Scientist: How does a small protein grip a surface where valines and alanines, which offer only shallow nonpolar contact, lie among charged side chains that prefer water? That is the problem at this site on a bacterial FAS1 domain-containing protein.

The target sequence is: MLKRIAKVFTFIIAAVTFSTIAHANHHGMKKDIVDVAVENGSFTTLVAAVKAGGLVDTLKGEGPFTVFAPTDEAFAKLPEGTVEMLLKPENKDKLVAILTYHVVAGKVMAADVVTIDSAATVQGGMLAVSTNGEMVMINDAKVVAADVKASNGVIHVIDTVLMPK

The starting 64-residue minibinder is: SPGGSFARYPEETLEDIIRKVKRKLRRVLRAGSSREERRKAARYRNVIRNAERVLREKRRARAQ

In silico complex, binder last:
């Protein structure tokens, strides 16, 4: 008798707990570009740079934004000491120029990217867009993941840092 | 795997690429046959071909 009551009680508690967890998982799933970059874990250098550049609030704005996001591996391709130099307060204007060169105003999905030859950046310079077989290139950077959705835009993951001329 | 960008894209993204680029190709072909229009058409045909091939490969792999 006690064993049967315990099984029924355990099942009811589990069902209630499961429903509560499910509701929590559906709530608050809208994440902006900054939230997505932080959660991913592959963009720790980019996130630090965005913070140092004072661009967190800008990239949490209404948008829409298209961000070509370099991975930590992409940043590791830069000459030794480059990231440390850019993060110094005296280099903030240069850092902001580099970061805004990764941002295009508007929502440019992968299907749009593959049809354009260039895109204007928030920095003011142009990105060259090309395709070569299955490869999508932004300047010299390969797009290694595309259409990473955010509430205020879209992220395309790149394997090389974009440097303005 | 081949270092192709499309290989890493979701099937839905490849389907959207194919659909949108086919529409743009039809517009370019109707617009004329200038050197620029021929270059765009050639680019769009290559994008469609490669996206369709990768999509077929992904679907085949998923069915296994």

Colleague: It meets the site with an N-terminal loop and two helices. All the structures and shifts in binding here come from computation, not experiment. Each mutant is built on the best design so far, the incumbent, and compared with it.

Scientist: What happens with G3H and N50L together?

Colleague: Gly3 in the binder's loop makes a backbone hydrogen bond to target Lys142, and Asn50 in helix 2 rests against target Gly133. The modelled interaction gets weaker. Leu50 reaches target Gly133 and Glu134, but His3 loses the hydrogen bond. That loss may matter, though either replacement could be responsible.

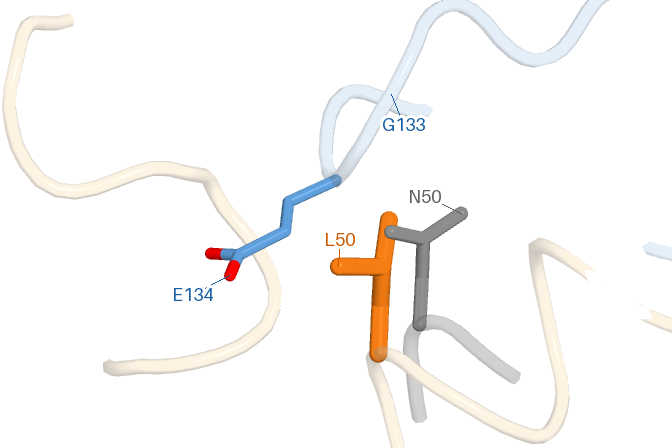
N50L beside target Gly133 and Glu134, with the old side chain gray, the new one orange and target residues blue. Dashes in these pictures mark polar contacts in a single prediction; the text goes by what most predictions agree on, which may be fewer bonds.

Scientist: And R8Y with R53Y?

Colleague: The loop's Arg8 lies against target Val144, while Arg53 in helix 2 forms a salt bridge with target Glu134. This pair weakens the predicted interaction. Each tyrosine only grazes the old partner, so the rings apparently fail to make up for the lost packing and charge pairing.

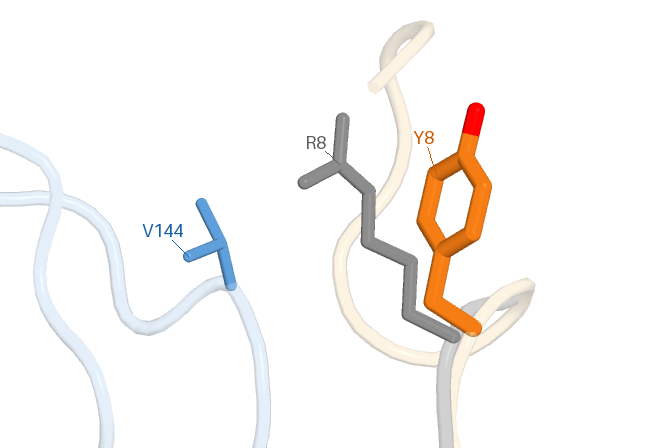
R8Y beside target Val144.

Scientist: What about F6R?

Colleague: Phe6, in the loop, sits against target Val114, Glu134 and Val136, and shares a backbone hydrogen bond with Glu134. The modelled interaction becomes far weaker. The mutant has no reliable bound arrangement, plausibly because a charged side chain is a poor substitute for a ring between valines.

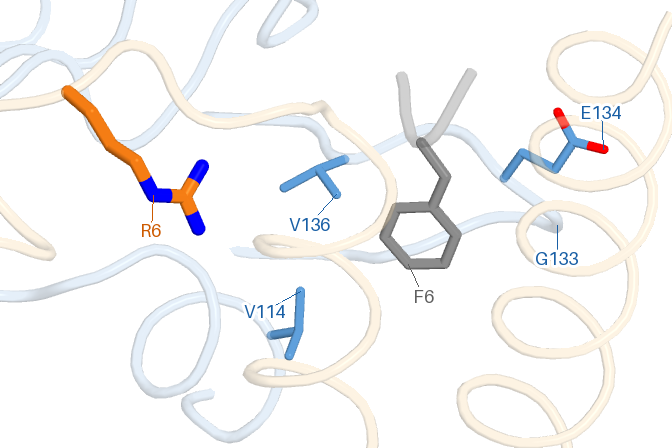
F6R laid onto the incumbent's pose, with target Val114, Gly133, Glu134 and Val136.

Scientist: How does G3Q fare?

Colleague: Gly3 has that backbone bond to target Lys142, and the predicted interaction is essentially unchanged. Gln3 keeps the bond, suggesting that this position can accept a side chain. The starting design stays.

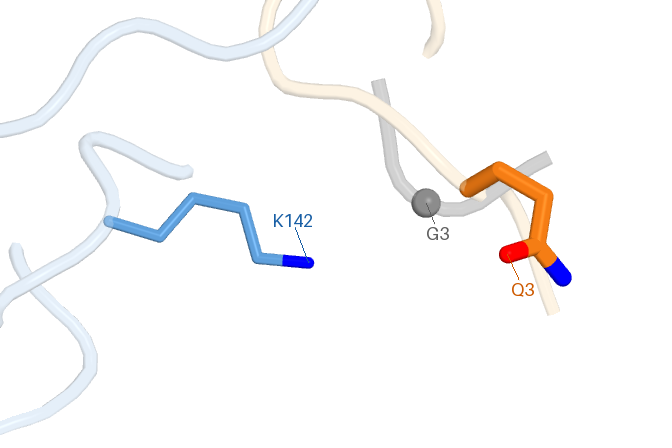
G3Q beside target Lys142.

Scientist: And A7Y, further along the loop?

Colleague: Ala7 only brushes target Glu134. Modelled strength stays about level, so the replacement is dropped. Tyr7 does lie against Glu134, but binder Arg53 and Val54 lose their packing there, so it may simply trade one contact for others.

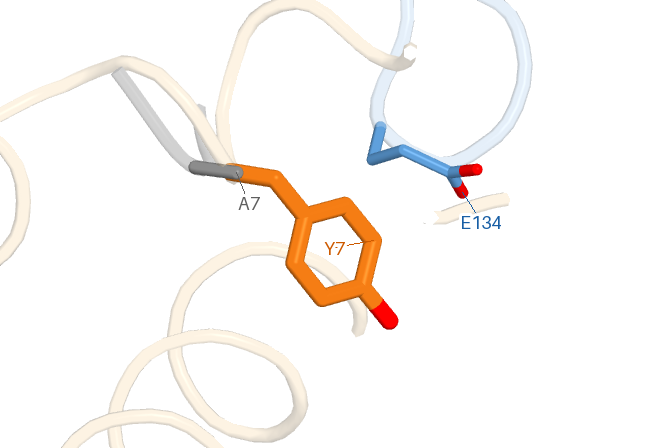
A7Y beside target Glu134.

Scientist: What does K20Y do in helix 1?

Colleague: Lys20 touches target Ala111 and forms a salt bridge with target Asp112. The mutant's computed interaction is much weaker. Tyr20 contacts both, adds target Thr115 and hydrogen-bonds to Asp112, so the contacts hardly explain so large a drop. Perhaps the rigid ring fits awkwardly between the helices.

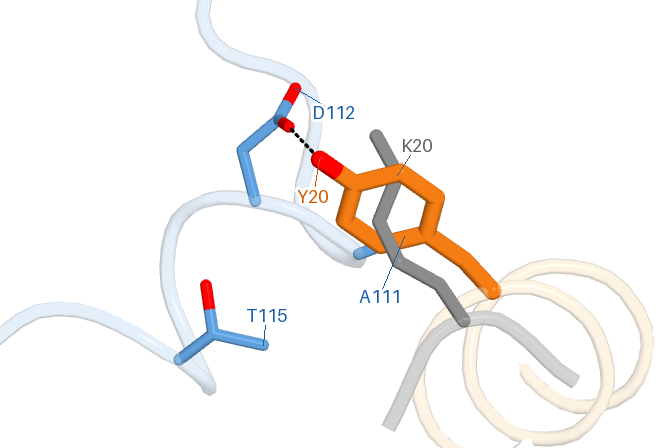
K20Y with target Ala111, Asp112 and Thr115.

Scientist: And K20E at the same position?

Colleague: This reverses the charge of the lysine paired with target Asp112. The modelled interaction gets stronger, and K20E joins the incumbent. Glu20 keeps only the contact with target Ala111, while binder Arg43 gains packing against target Thr115. A small resettling of the helices might help, but it is unclear why an acid is favored near an aspartate.

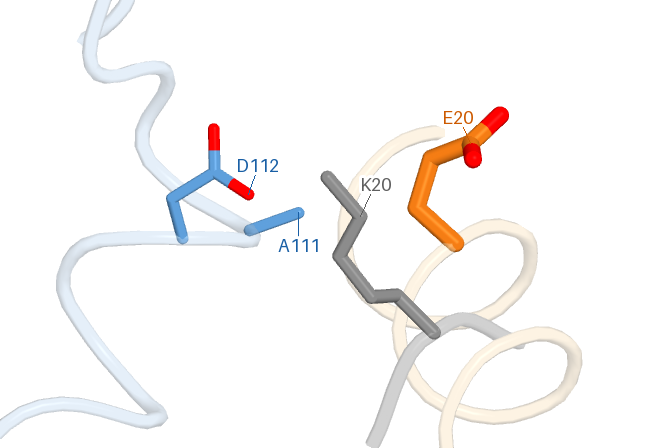
K20E with target Ala111 and Asp112.

Scientist: With Glu20 in place, what about A41V?

Colleague: Ala41, in helix 2, has no lasting contact with the target. Predicted strength hardly moves, and alanine is retained. Val41 makes no lasting contact either, which probably explains the indifference.

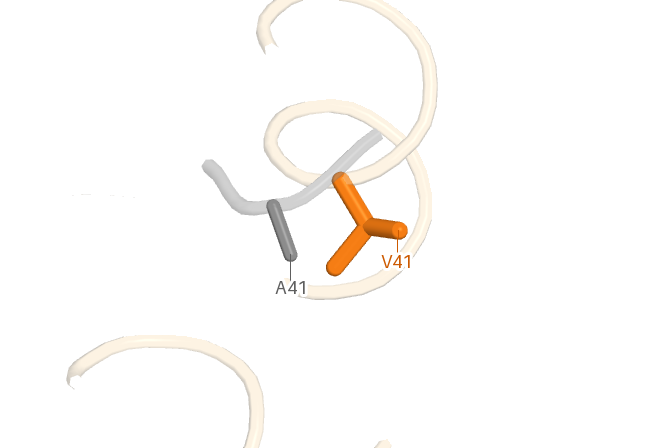
A41V, with no target residue near enough to draw.

Scientist: What comes of G4Y?

Colleague: The loop's Gly4 just skims target Glu134 and Met135. The modelled interaction weakens sharply. Tyr4 finds target Lys142 and Val144, but binder Ser5 and Phe6 lose their hold on target Val136. The added bulk seems to pull its neighbors out of position.

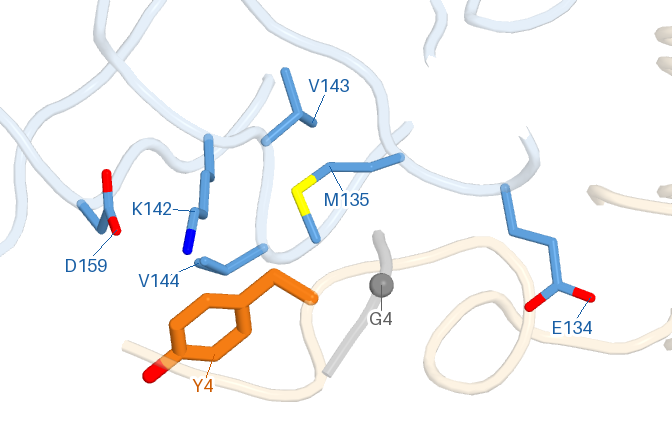
G4Y with target Glu134, Met135, Lys142, Val143, Val144 and Asp159.

Scientist: How about S5N with K24R?

Colleague: The loop's Ser5 nestles against target Met135 and Val136, hydrogen-bonds to the backbones of Val136 and Val143, and pairs backbone to backbone with Glu134. Lys24, in helix 1, touches target Thr115 and forms a salt bridge with Asp112. The result is a far weaker predicted interaction. Arg24 keeps those contacts and adds a hydrogen bond to Thr115, whereas Asn5 loses the serine's bonds. That points to position 5, without isolating it.

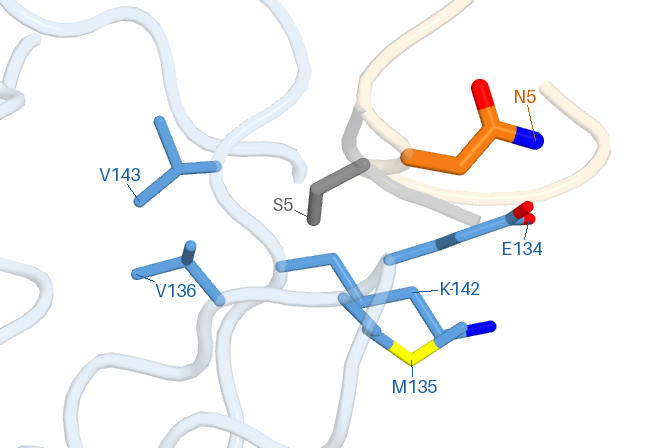
S5N with target Glu134, Met135, Val136, Lys142 and Val143.

Scientist: And S5D with R43I?

Colleague: Ser5 holds that same network. Arg43, in helix 2, lies against target Thr115 and Ile116, bonds to the Ile116 backbone and pairs with the charge of Asp117. Again the modelled interaction is much weaker, and no dependable pose emerges. Aspartate cannot donate a hydrogen bond as serine's hydroxyl does, and isoleucine cannot form a salt bridge, so either or both could be at fault.

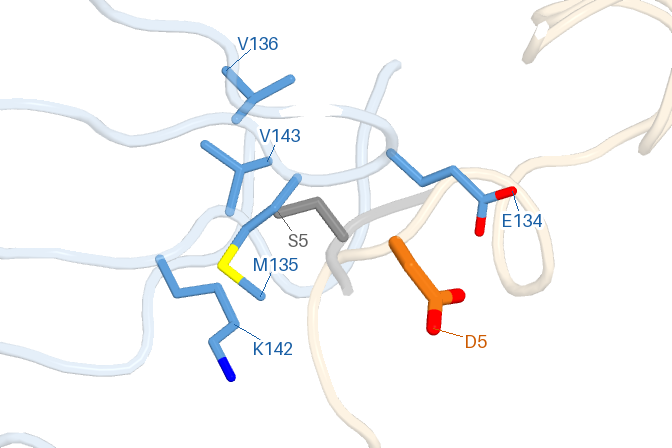
S5D with target Glu134, Met135, Val136, Lys142 and Val143.

Scientist: What about S1Q with R8F?

Colleague: Ser1, at the binder's tip, makes a backbone hydrogen bond to target Lys142, and Arg8 rests on target Val144. Computed strength falls steeply. Gln1 has no lasting contact, and Phe8 only grazes Lys142 and Val144. Like tyrosine earlier, the ring seems to seat poorly, though the lost bond may also contribute.

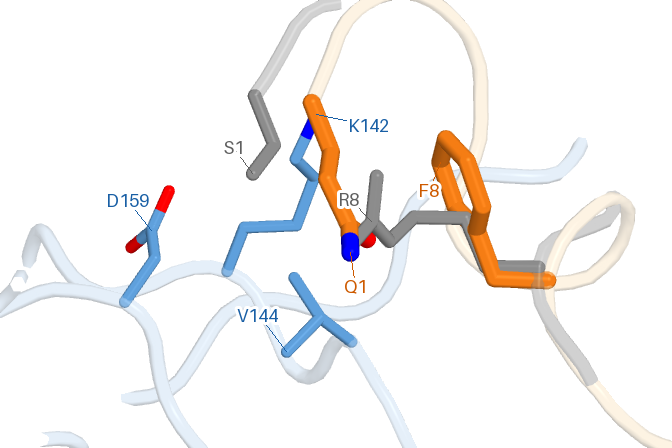
S1Q and R8F with target Lys142, Val144 and Asp159.

Scientist: What does Y9R do?

Colleague: The loop's Tyr9 covers target Val143, Val144, Ala145 and Ala146, and hydrogen-bonds to the Val143 backbone. The predicted interaction gets far weaker. The mutant cannot be placed with confidence, and a likely reason is that this nonpolar stretch offers little to offset burying a charge.

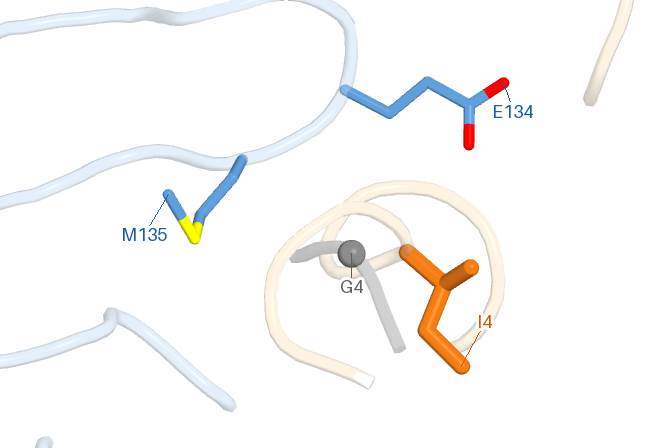
G4I beside target Glu134 and Met135.

Scientist: That passes over G4I, which comes before Y9R. How does that mutant fare, and how do the two compare?

Colleague: Gly4 only skims target Glu134 and Met135, yet with isoleucine the modelled interaction is much weaker. Ile4 merely brushes Glu134, and binder Ser5 and Phe6 again lose packing against target Val136. Bulk at position 4 thus seems to disturb neighboring contacts, whereas Y9R removes a ring that itself covers the target. Neither replacement is kept.

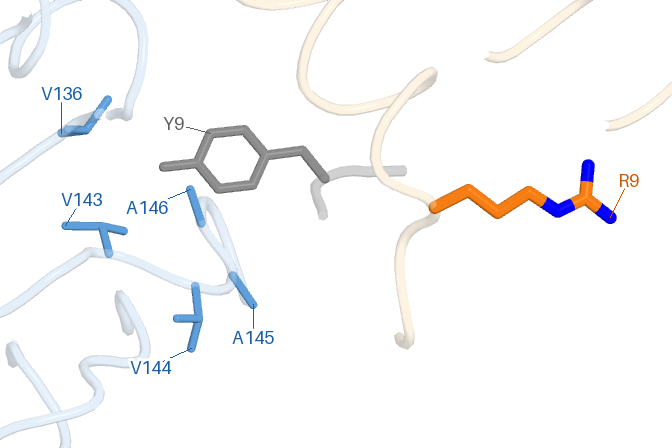
Y9R laid onto the incumbent's pose, with target Val136, Val143, Val144, Ala145 and Ala146.

Scientist: And Y9F?

Colleague: Tyr9 has both its ring contacts and its bond to target Val143, and this removes only the hydroxyl. The modelled interaction grows stronger, so Y9F is carried forward with K20E. Phe9 still covers target Val143, Ala145 and Ala146 without the hydrogen bond. The ring is probably what counts, and the hydroxyl may not repay the cost of leaving water.

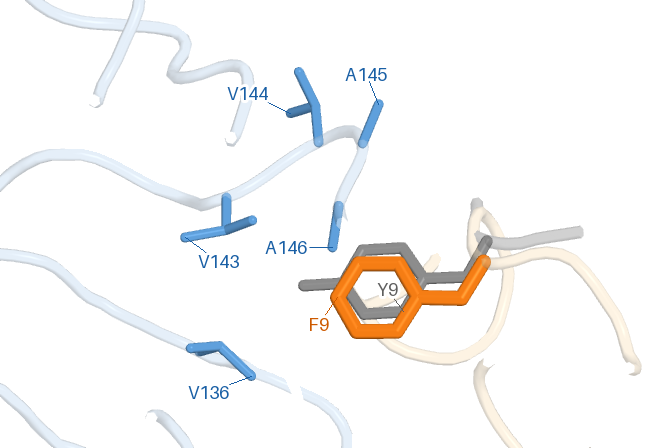
Y9F with target Val136, Val143, Val144, Ala145 and Ala146.

Scientist: What about R8L with P10S?

Colleague: Arg8 touches target Val144 but sits near the positive charge of target Lys142. Pro10, also in the loop, has no lasting target contact. Together the replacements strengthen the predicted interaction, and both enter the incumbent. Leu8 keeps the Val144 contact without the charge repulsion, a fit neither aromatic ring achieves. Ser10 stays clear of the target but could alter the loop's flexibility, so the credit cannot be assigned.

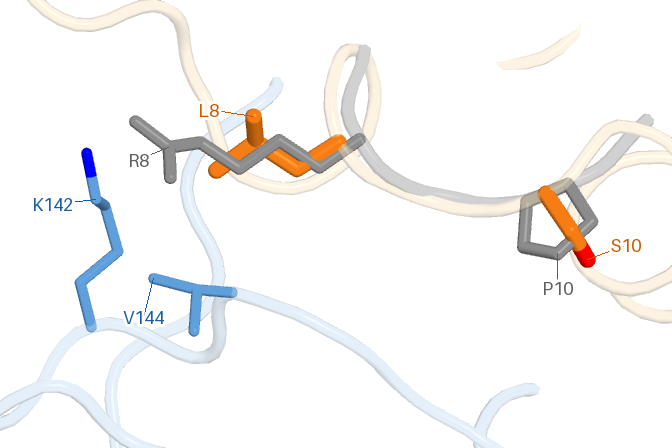
R8L and P10S with target Lys142 and Val144.

Scientist: How does F6G fare?

Colleague: Phe6 still lies against target Val114, Glu134 and Val136. Without its ring, the modelled interaction is far weaker. Gly6 just skims target Met135, and binder Ser5 loses its bonds to Glu134 and Val136. Taken with F6R, this suggests that the ring both covers the valines and steadies the loop.

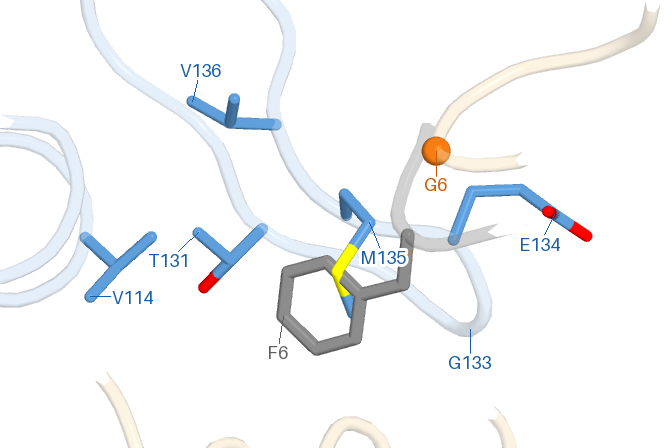
F6G with target Val114, Thr131, Gly133, Glu134, Met135 and Val136.

Scientist: And V21H with N50K?

Colleague: Val21, in helix 1, lightly touches target Ala111, Val114 and Thr115. Asn50 rests on target Gly133 and now hydrogen-bonds to its backbone. The computed interaction weakens greatly, leaving no trustworthy pose to inspect. Histidine may crowd the target's helix, and lysine may forfeit the backbone bond, but their effects cannot be separated.

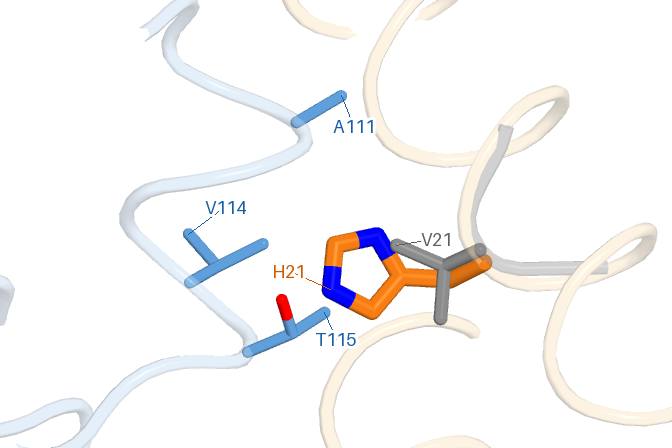
V21H laid onto the incumbent's pose, with target Ala111, Val114 and Thr115.

Scientist: Which design comes out best overall?

Colleague: The one carrying R8L, Y9F, P10S and K20E. Its interface is predicted with confidence, and its modelled interaction is far stronger than the starting design's.

Its sequence is: SPGGSFALFSEETLEDIIREVKRKLRRVLRAGSSREERRKAARYRNVIRNAERVLREKRRARAQ

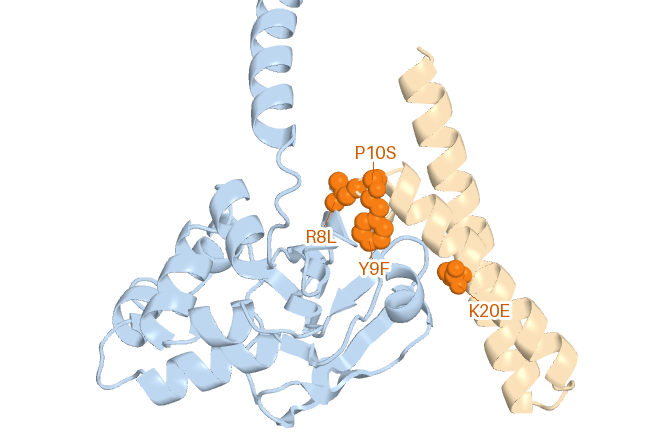
The final complex, with the target pale blue, the binder pale orange and the side chains that differ from the start as orange spheres.

Scientist: So what does this target want from a binder?

Colleague: The predictions favor a closely fitted loop. That means glycine at binder position 4, a small serine at 5 bonding to the target backbone, and phenylalanine at 6 against target Val114 and Val136. They also favor phenylalanine at 9 over target Val143, Ala145 and Ala146, and leucine at 8 on target Val144, at least alongside binder Ser10.

On the helices, glutamate is preferred to lysine or tyrosine at position 20. The best design retains salt bridges from binder Lys24, Arg43 and Arg53 to target Asp112, Asp117 and Glu134, respectively, though no mutant isolates their worth. The predictions argue against bulk at 4, arginine at 6 or 9, removing the ring at 6 and, less certainly, aromatics at 8 or replacing Ser5. Extra contacts alone are a poor guide, especially when they come at the expense of the loop's hold on target Val136.